The U-box domain-containing protein from Emiliania huxleyi presents a binder with a mixed chemical problem. Hydrophobic side chains lie between a run of glutamates and a basic patch, and much of the site is loop. An antibody Fv has to cover the greasy parts while accommodating charges of both signs.

All structures and changes in binding described here are computed, not measured.

Target sequence: MPARSRAQLEVPRDERRAAEAQGPSSAAEAPAPREEEPPADFICPITTELMSDPVMAADGHSYERSAIERWLATKSTSPMTGEALVHSFLAPNHTLRRMIREWEEANAR

Starting Fv: VH: EVKLQESGGGLVQPGGSMKLSCVASGFTLSDYAMSWVRQSPEKGLEWVAEINNEVLDSATHYAESVKGKFIISRDDSKSRLYLQMNSLRAEDTGIYYCVLLLFKGRYMHYWGQGTSVTVSS VL: DIQLTQSPAFMAASPGEKVTITCSVSSSVRYSFRHWYQQKSETSPKPWIYGTSNLVSGVPVRFSGSGSGTSYSLTISSMEAEDAATYYCQQARRGGSTFGGGTKLEIK

The predicted pose of the binder on its target:
Amino acid sequence: MPARSRAQLEVPRDERRAAEAQGPSSAAEAPAPREEEPPADFICPITTELMSDPVMAADGHSYERSAIERWLATKSTSPMTGEALVHSFLAPNHTLRRMIREWEEANAR
Amino acid sequence: EVKLQESGGGLVQPGGSMKLSCVASGFTLSDYAMSWVRQSPEKGLEWVAEINNEVLDSATHYAESVKGKFIISRDDSKSRLYLQMNSLRAEDTGIYYCVLLLFKGRYMHYWGQGTSVTVSS
Amino acid sequence: DIQLTQSPAFMAASPGEKVTITCSVSSSVRYSFRHWYQQKSETSPKPWIYGTSNLVSGVPVRFSGSGSGTSYSLTISSMEAEDAATYYCQQARRGGSTFGGGTKLEIK
Repeated sequence: MPARSRAQLEVPRDERRAAEAQGPSSAAEAPAPREEEPPADFICPITTELMSDPVMAADGHSYERSAIERWLATKSTSPMTGEALVHSFLAPNHTLRRMIREWEEANAR
Repeated sequence: EVKLQESGGGLVQPGGSMKLSCVASGFTLSDYAMSWVRQSPEKGLEWVAEINNEVLDSATHYAESVKGKFIISRDDSKSRLYLQMNSLRAEDTGIYYCVLLLFKGRYMHYWGQGTSVTVSS
Repeated sequence: DIQLTQSPAFMAASPGEKVTITCSVSSSVRYSFRHWYQQKSETSPKPWIYGTSNLVSGVPVRFSGSGSGTSYSLTISSMEAEDAATYYCQQARRGGSTFGGGTKLEIK
């Protein structure tokens, strides 16, 4: 089935959701091989890199703080959808920060 | 609706040059990373080059096989992506696609229809 | 020099058969992503599976992806005629991308 009619809204629905809570990790129970692919929800949509300081924008998505601040310096649109943001306030996403940090530590050797 | 339309392909002699263009509509080009991917019967799909979004200073990267001879660029005010191809050889023959990269994992979500490039002696 | 070895290069399957296509990467790269694309004759590739196991919107649930490290696969639980196509795997990384050689899947 074709996605929505707006091009920048073709992002799959699961990419638009926050996946802050992952199920229990098995990394603490057995030696896990180093995993090169991070969960997609840990990746900043702007930088395409693992986030270190995730903040939530008005569109409900989280971004690397420095990247979304640069974005908002000249733009008022969502990086994910292209639609106007109703405000420019950025809220720290402490749960996501912790999940990313725990994932990174579990995959460090 | 996102549309990507390539043009500028055709026949060119070995050693020659050619510039491909891609017209983008339905999105703001500077907000996204874009790429060129080529396809031939011998090699299948082959990534060629990428140019990042404006926040990442439009940084460019190239496949080793084209580094030094191809130049990716864009003109955001005209919503156009370009690929300047120099020193062309027979192995550069193929269909060249303009591709928009989506954010999470850099997968290639939107592809143009492709433009054919033939490098023939 | 990242190389992806995709197997098989060609296969045919009857309706209802389980199909598995495998991709092996010569080197793992931290923070890389593993994707799949479907391409039908005379058309451009379409994204199909991203991040190893996530189906792109609109992809039938009979498709799945799995794997880790240097080996990953695309599986069709029950082959349908519309699934006949060429499938490509990809490793996407910062500053680069590599595709597998493709698997042409035909319906018997």

Heavy-chain positions carry the prefix H: and light-chain positions L:, each numbered sequentially along its chain. Unprefixed residues belong to the target. Each design is built on the running best, initially the starting Fv, and compared with it.

## Design 1: L:F33L

The predicted effect of L:F33L on target engagement is a large reduction. In CDR-L1, L:Phe33 packs against Glu37, Pro38 and Ile43. With leucine, no reliable pose emerges, so its contacts are unknown. The broad, flat ring probably covers this patch in a way a smaller aliphatic side chain cannot.

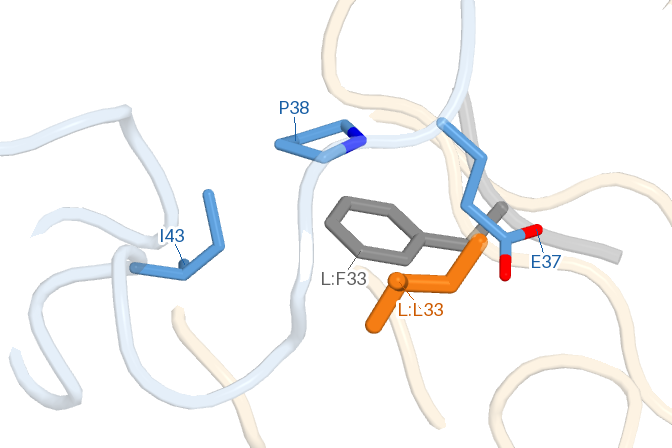
L:F33L laid onto the earlier pose beside Glu37, Pro38 and Ile43, with the old side chain gray, the new one orange and target residues blue. Here and below, any dashes link polar atoms that lie close in one sampled model; only those that persist from model to model count as bonds in the text.

## Design 2: H:F103I

With H:F103I, modelled binding drops. H:Phe103 in CDR-H3 rests on Val11 and Pro45, while the isoleucine variant cannot be placed with confidence. Aromatic rings stack well on proline, which may be why a hydrophobic replacement is not enough.

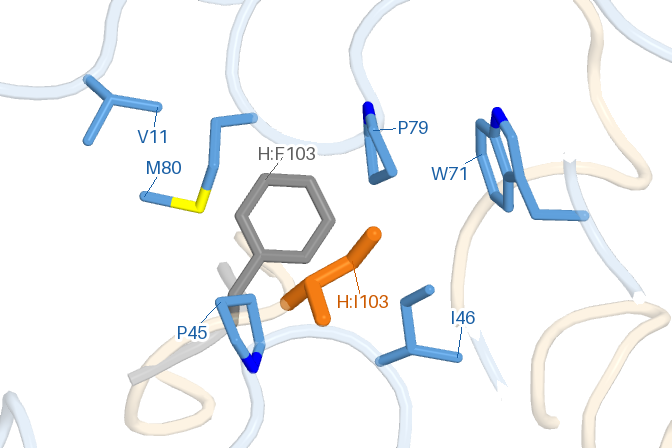
H:F103I with Val11, Pro45, Ile46 and Met80.

## Design 3: H:L56I and H:Y110D

H:L56I with H:Y110D is predicted to be much looser than the running best. H:Leu56 in CDR-H2 lies against Thr47, while H:Tyr110 in CDR-H3 has no lasting target contact. The variant's pose is uncertain. Branching nearer the backbone at H:56 or losing an aromatic ring at H:110 could each disturb a loop.

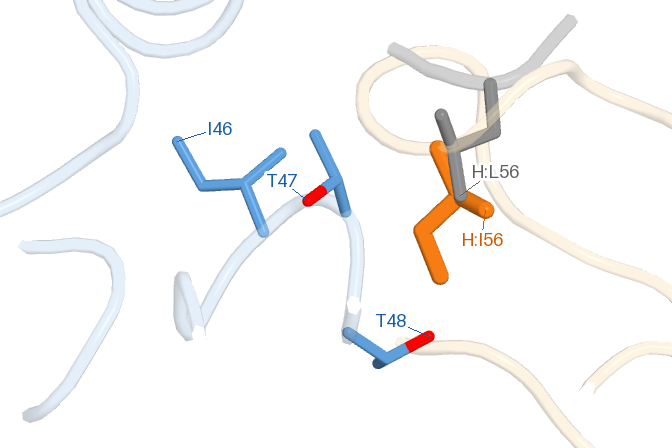
H:L56I laid onto the earlier pose near Ile46, Thr47 and Thr48.

## Design 4: H:Y32N

H:Y32N improves predicted engagement and is carried forward. H:Tyr32 in CDR-H1 packs and hydrogen-bonds with Gln8, whereas asparagine keeps no steady contact. The pose shifts: H:Glu54 now touches Lys75, but H:Val55 leaves Ala67 and H:Tyr107 lets go of Glu15. These contacts do not explain the gain, though the smaller residue may let the Fv settle differently.

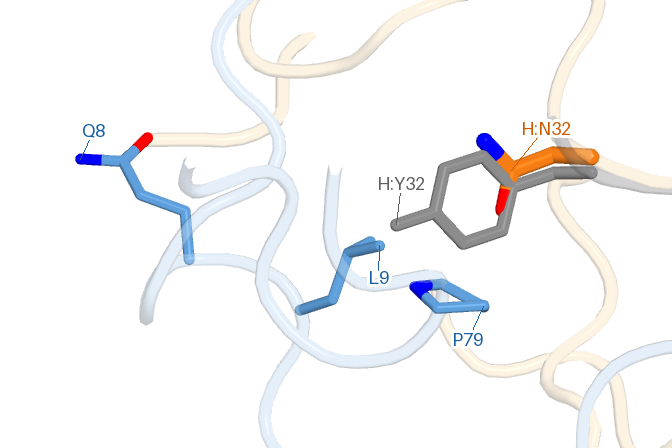
H:Y32N with Gln8, Leu9 and Pro79.

## Design 5: H:A33F

Add H:A33F and binding rises, according to the model, making this the running best. Alanine at this CDR-H1 position has no stable hold on the target, but phenylalanine reaches Thr48, plausibly filling empty space. H:Val55 regains Ala67 and H:Arg106 forms a salt bridge with Glu49, while H:Glu54 loses its contact with Lys75.

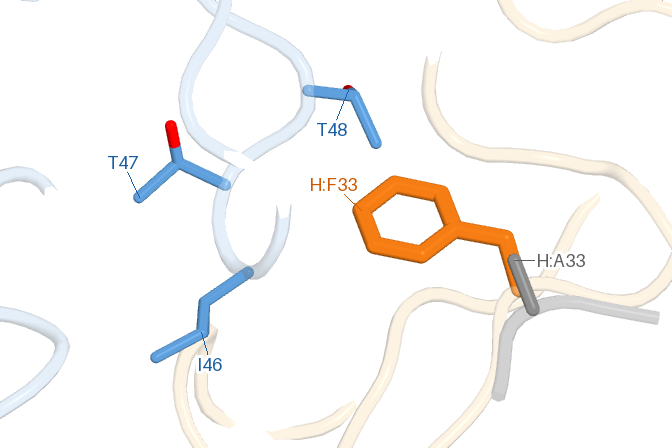
H:A33F beside Ile46, Thr47 and Thr48.

## Design 6: H:D31E and L:R94W

The pairing of H:D31E and L:R94W is expected to bind far more loosely. H:Asp31 in CDR-H1 touches Trp71 and forms a salt bridge with Lys75; in the shifted pose, glutamate packs on both without that bridge. L:Arg94 in CDR-L3 lies against Glu49 and pairs with its charge, whereas tryptophan only grazes it. A neutral ring is a poor partner for a carboxylate, though the two effects are not separated here.

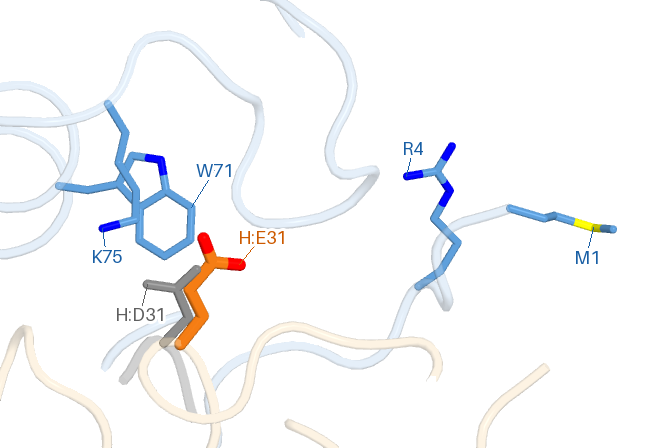
H:D31E with Arg4, Trp71 and Lys75.

## Design 7: H:N53V and H:F103L

Together, H:N53V and H:F103L sharply reduce predicted engagement. H:Asn53 in CDR-H2 hydrogen-bonds to the Ile46 backbone, which a valine side chain cannot do; it merely brushes Arg6 and Ile46. Leucine at H:103 keeps Pro45 but trades phenylalanine's current contact with Met80 for Arg6. H:Val55 also loses Ile46 and Ala67. Either substitution could be loosening the grip on this hydrophobic stretch.

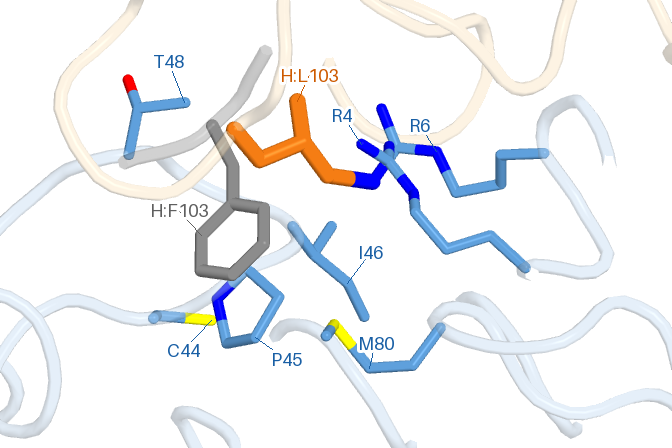
H:F103L with Arg6, Pro45, Ile46 and Met80.

## Design 8: H:V55H and L:T52I

With H:V55H and L:T52I, modelled binding falls steeply. H:Val55 in CDR-H2 nestles among Ile46, Ala67, Arg70 and Trp71, and its backbone hydrogen-bonds to Arg70. L:Thr52 in CDR-L2 hydrogen-bonds to Glu37. No dependable pose remains. Histidine may be too bulky and polar for the hollow, and isoleucine has no hydroxyl to offer the glutamate.

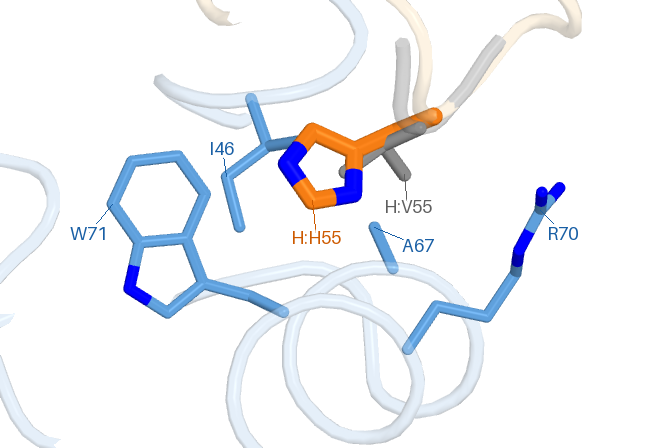
H:V55H laid onto the earlier pose among Ile46, Ala67, Arg70 and Trp71.

## Design 9: H:R106L and H:H109A

H:R106L plus H:H109A, both in CDR-H3, is predicted to be looser than the running best. Leucine preserves H:Arg106's packing on Thr48 but loses the hydrogen bond there and the salt bridge to Glu49. Alanine gives up H:His109's contact with Glu10. As the pose moves, H:Lys104 and L:Tyr50 bond to the Glu15 backbone and L:Arg34 stops packing on Glu37. The new bonds apparently fail to compensate.

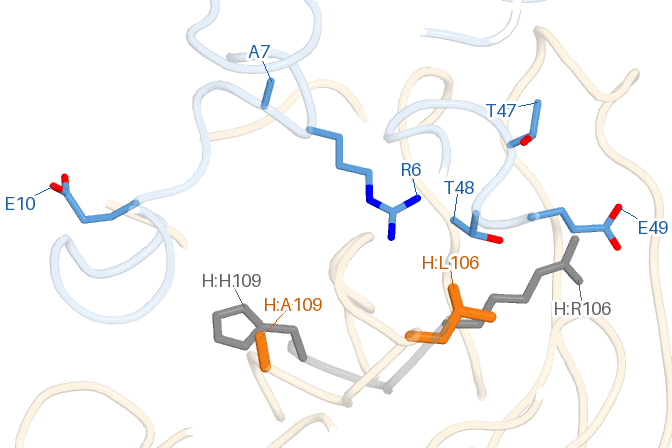
H:R106L and H:H109A with Glu10, Thr48 and Glu49.

## Design 10: H:F33T

The computed effect of H:F33T is reduced engagement. Threonine loses the ring's contact with Thr48, and the H:Arg106 bridge to Glu49 disappears, although H:Phe103 picks up Ala7. Like the original alanine, threonine seems too short to span the gap.

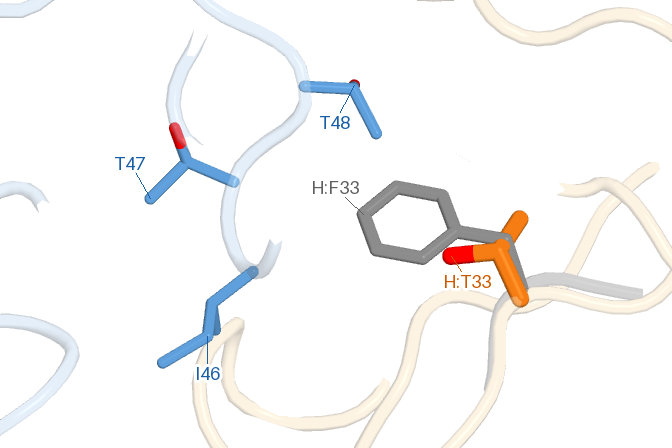
H:F33T beside Ile46, Thr47 and Thr48.

## Design 11: L:V29I

With L:V29I, binding holds steady in the model, and the substitution is not kept. The pose shifts, but valine and isoleucine alike only skim Glu36. An extra carbon at this edge of CDR-L1 seems to find little to do.

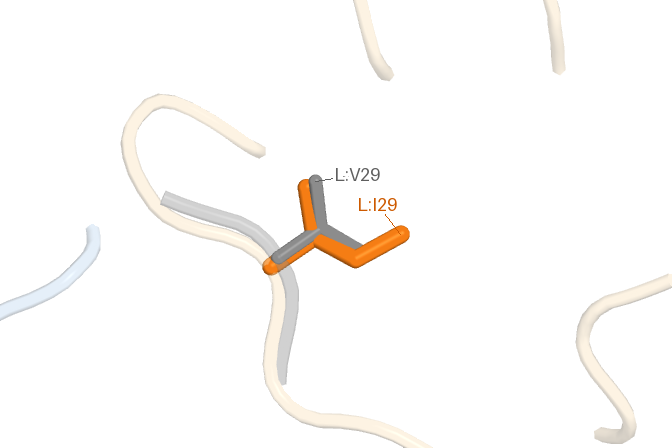
L:V29I, with no target residue close enough to be drawn.

## Design 12: H:K104D and H:H109Y

H:K104D with H:H109Y is predicted to be about as tight as the running best, which stays in place. H:Lys104 in CDR-H3 packs on Arg16 and Ala40, forming a salt bridge with Asp41 but sitting near Arg16's like charge. In the shifted pose, aspartate scarcely reaches Ala40, and tyrosine at H:109 loses histidine's contact with Glu10. Giving up an attraction and a repulsion together may roughly cancel.

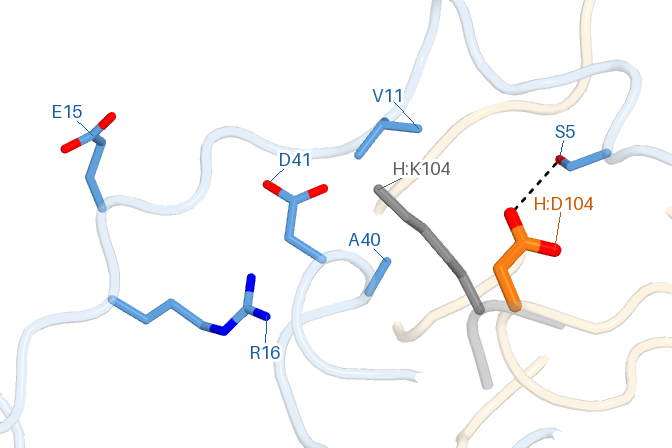
H:K104D with Arg16, Ala40 and Asp41.

## Design 13: H:R106T and H:Y107I

H:R106T and H:Y107I together lower predicted engagement. The pose moves, and threonine keeps none of the arginine's contacts with Thr48 and Glu49. Next door in CDR-H3, isoleucine swaps tyrosine's faint contact with Glu10 and Val11 for a faint one with Leu9. Arginine is the likelier loss, echoing design 9, but neither design isolates it.

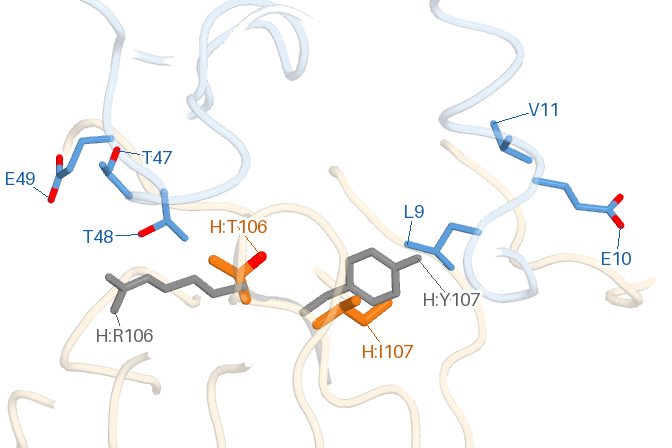
H:R106T and H:Y107I with Leu9, Glu10, Val11, Thr48 and Glu49.

## Design 14: H:K104R

Introduce H:K104R and modelled binding stays level, so lysine remains. Arginine keeps Ala40, leaves Arg16 and makes its salt bridge with Glu10 instead of Asp41. The backbones of H:Gly26 and H:Asp31 gain hydrogen bonds to Arg4 and Arg6, respectively, while L:Arg34 loses its packing on Glu37. With design 12, this suggests H:104 depends on no particular charge partner.

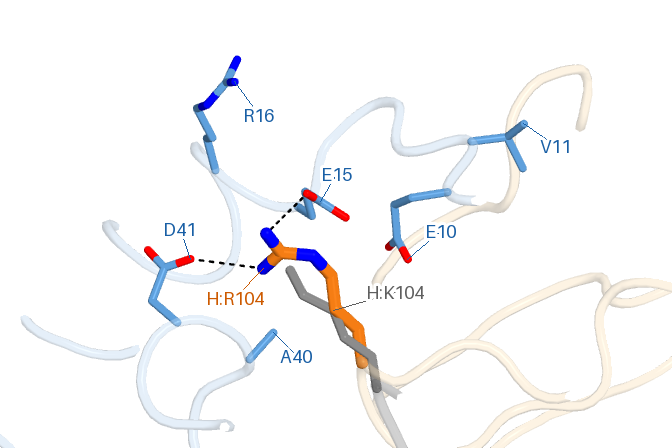
H:K104R with Glu10, Arg16, Ala40 and Asp41.

## Design 15: H:V55E

H:V55E is expected to be far looser than the running best. Valine's seat among Ile46, Ala67, Arg70 and Trp71 gives way to an unresolved pose. Although Arg70 offers a positive charge, burying a carboxylate among the other three is probably costly. Histidine in design 8 fits the same reading: this hollow suits something compact and nonpolar.

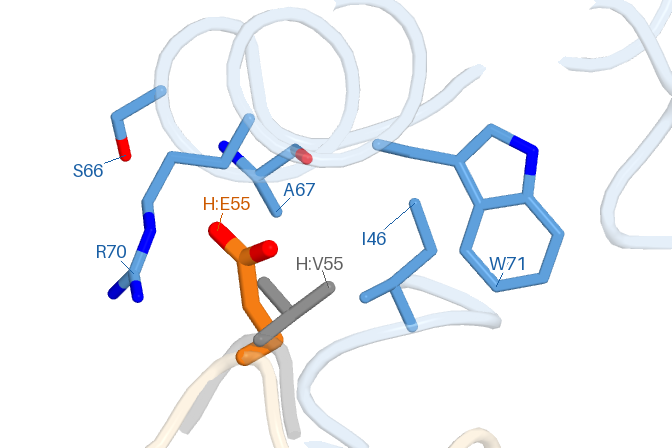
H:V55E laid onto the earlier pose among Ile46, Ala67, Arg70 and Trp71.

## Design 16: H:F33P and H:L56V

Combining H:F33P and H:L56V brings a large predicted reduction in engagement. Proline loses phenylalanine's contact with Thr48 and may also constrain the CDR-H1 backbone. Valine still touches Thr47, as leucine does. The visible loss is at H:33, but design 3 also carries a β-branched residue at H:56, so that position may contribute.

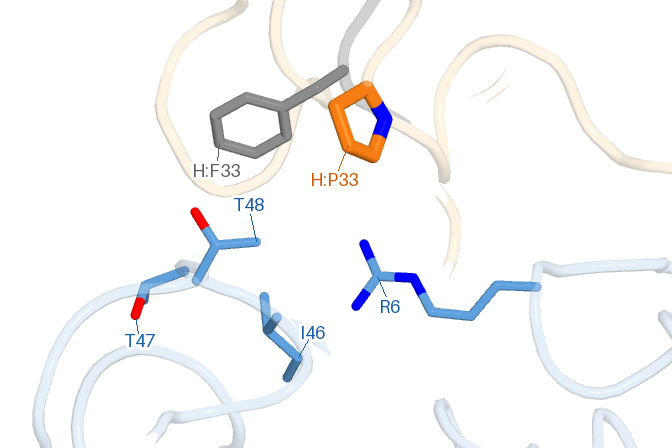
H:F33P with Arg6, Ile46, Thr47 and Thr48.

## Design 17: L:S28N

With L:S28N, computed binding is essentially unchanged, and serine stays. L:Ser28 in CDR-L1 touches Glu36, while asparagine has no persistent contact in the shifted pose. That peripheral contact appears to be worth little.

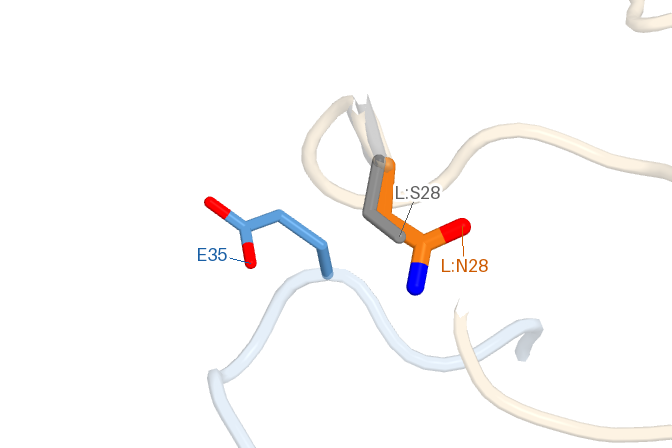
L:S28N near Glu35, with the old binder laid onto the new pose.

## Design 18: H:D31E and H:L102E

H:D31E with H:L102E is predicted to be tighter and becomes the running best. In a shifted pose, H:Glu31 keeps aspartate's contact with Trp71 and its bridge to Lys75, adding packing on Lys75 and a salt bridge to Arg6. In CDR-H3, H:Leu102 only brushes Glu10 and Val11, and glutamate only brushes Ala7. H:Arg106 loses its bridge to Glu49, so that pairing seems dispensable.

The longer reach of H:Glu31 is a plausible explanation, but neither substitution is tested alone. Its presence here also points suspicion toward L:R94W in design 6.

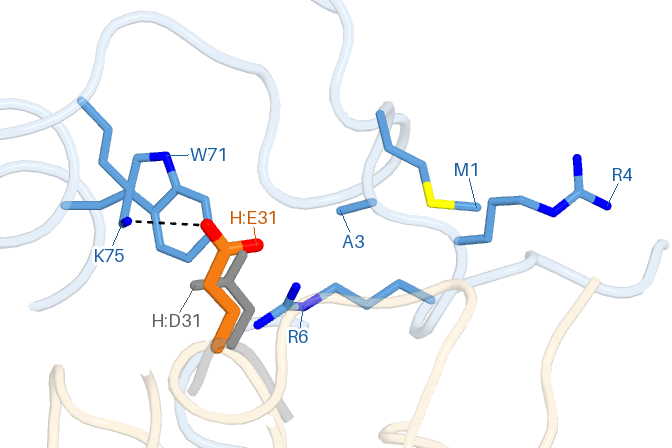
H:D31E with Arg6, Trp71 and Lys75.

## What this target wants

The best design overall is design 18, carrying H:D31E, H:Y32N, H:A33F and H:L102E. It is predicted to bind far better than the starting Fv, with a confidently modelled interface.

Final Fv: VH: EVKLQESGGGLVQPGGSMKLSCVASGFTLSENFMSWVRQSPEKGLEWVAEINNEVLDSATHYAESVKGKFIISRDDSKSRLYLQMNSLRAEDTGIYYCVLLEFKGRYMHYWGQGTSVTVSS VL: DIQLTQSPAFMAASPGEKVTITCSVSSSVRYSFRHWYQQKSETSPKPWIYGTSNLVSGVPVRFSGSGSGTSYSLTISSMEAEDAATYYCQQARRGGSTFGGGTKLEIK

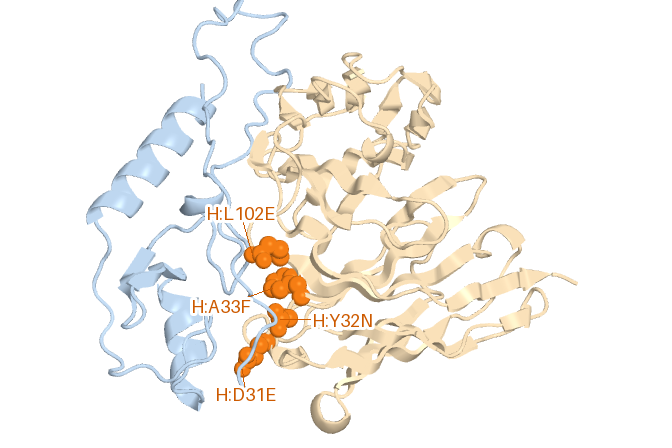
The final complex, with the target pale blue, the binder pale orange and side chains that differ from the start as orange spheres.

The predictions favor well-fitted hydrophobic side chains at the center. That means phenylalanine at L:33 over Pro38 and Ile43, at H:103 over Pro45 and Met80, and at H:33 against Thr48, with a compact valine at H:55 beside Ile46 and Trp71. At H:32, asparagine is preferred to tyrosine, for reasons the contacts leave unclear.

Around that center, the favored design matches polarity. H:Glu31, H:Glu54 and H:Asp57 face the basic patch of Arg6, Lys75 and Arg70, while L:Arg94 pairs with Glu49. H:Asn53, H:Arg106 and L:Thr52 hydrogen-bond to the Ile46 backbone, Thr48 and Glu37, respectively. L:Tyr31 also packs on Leu50 and Trp103 and bonds to Glu104. Support for these choices comes from paired substitutions or from the structure alone, so it is less direct.

The predictions argue against shrinking the three phenylalanines or putting a larger polar residue at H:55, and more tentatively against removing those polar partners or β-branching at H:56. The substitutions tried at L:28, L:29 and H:104 make little predicted difference.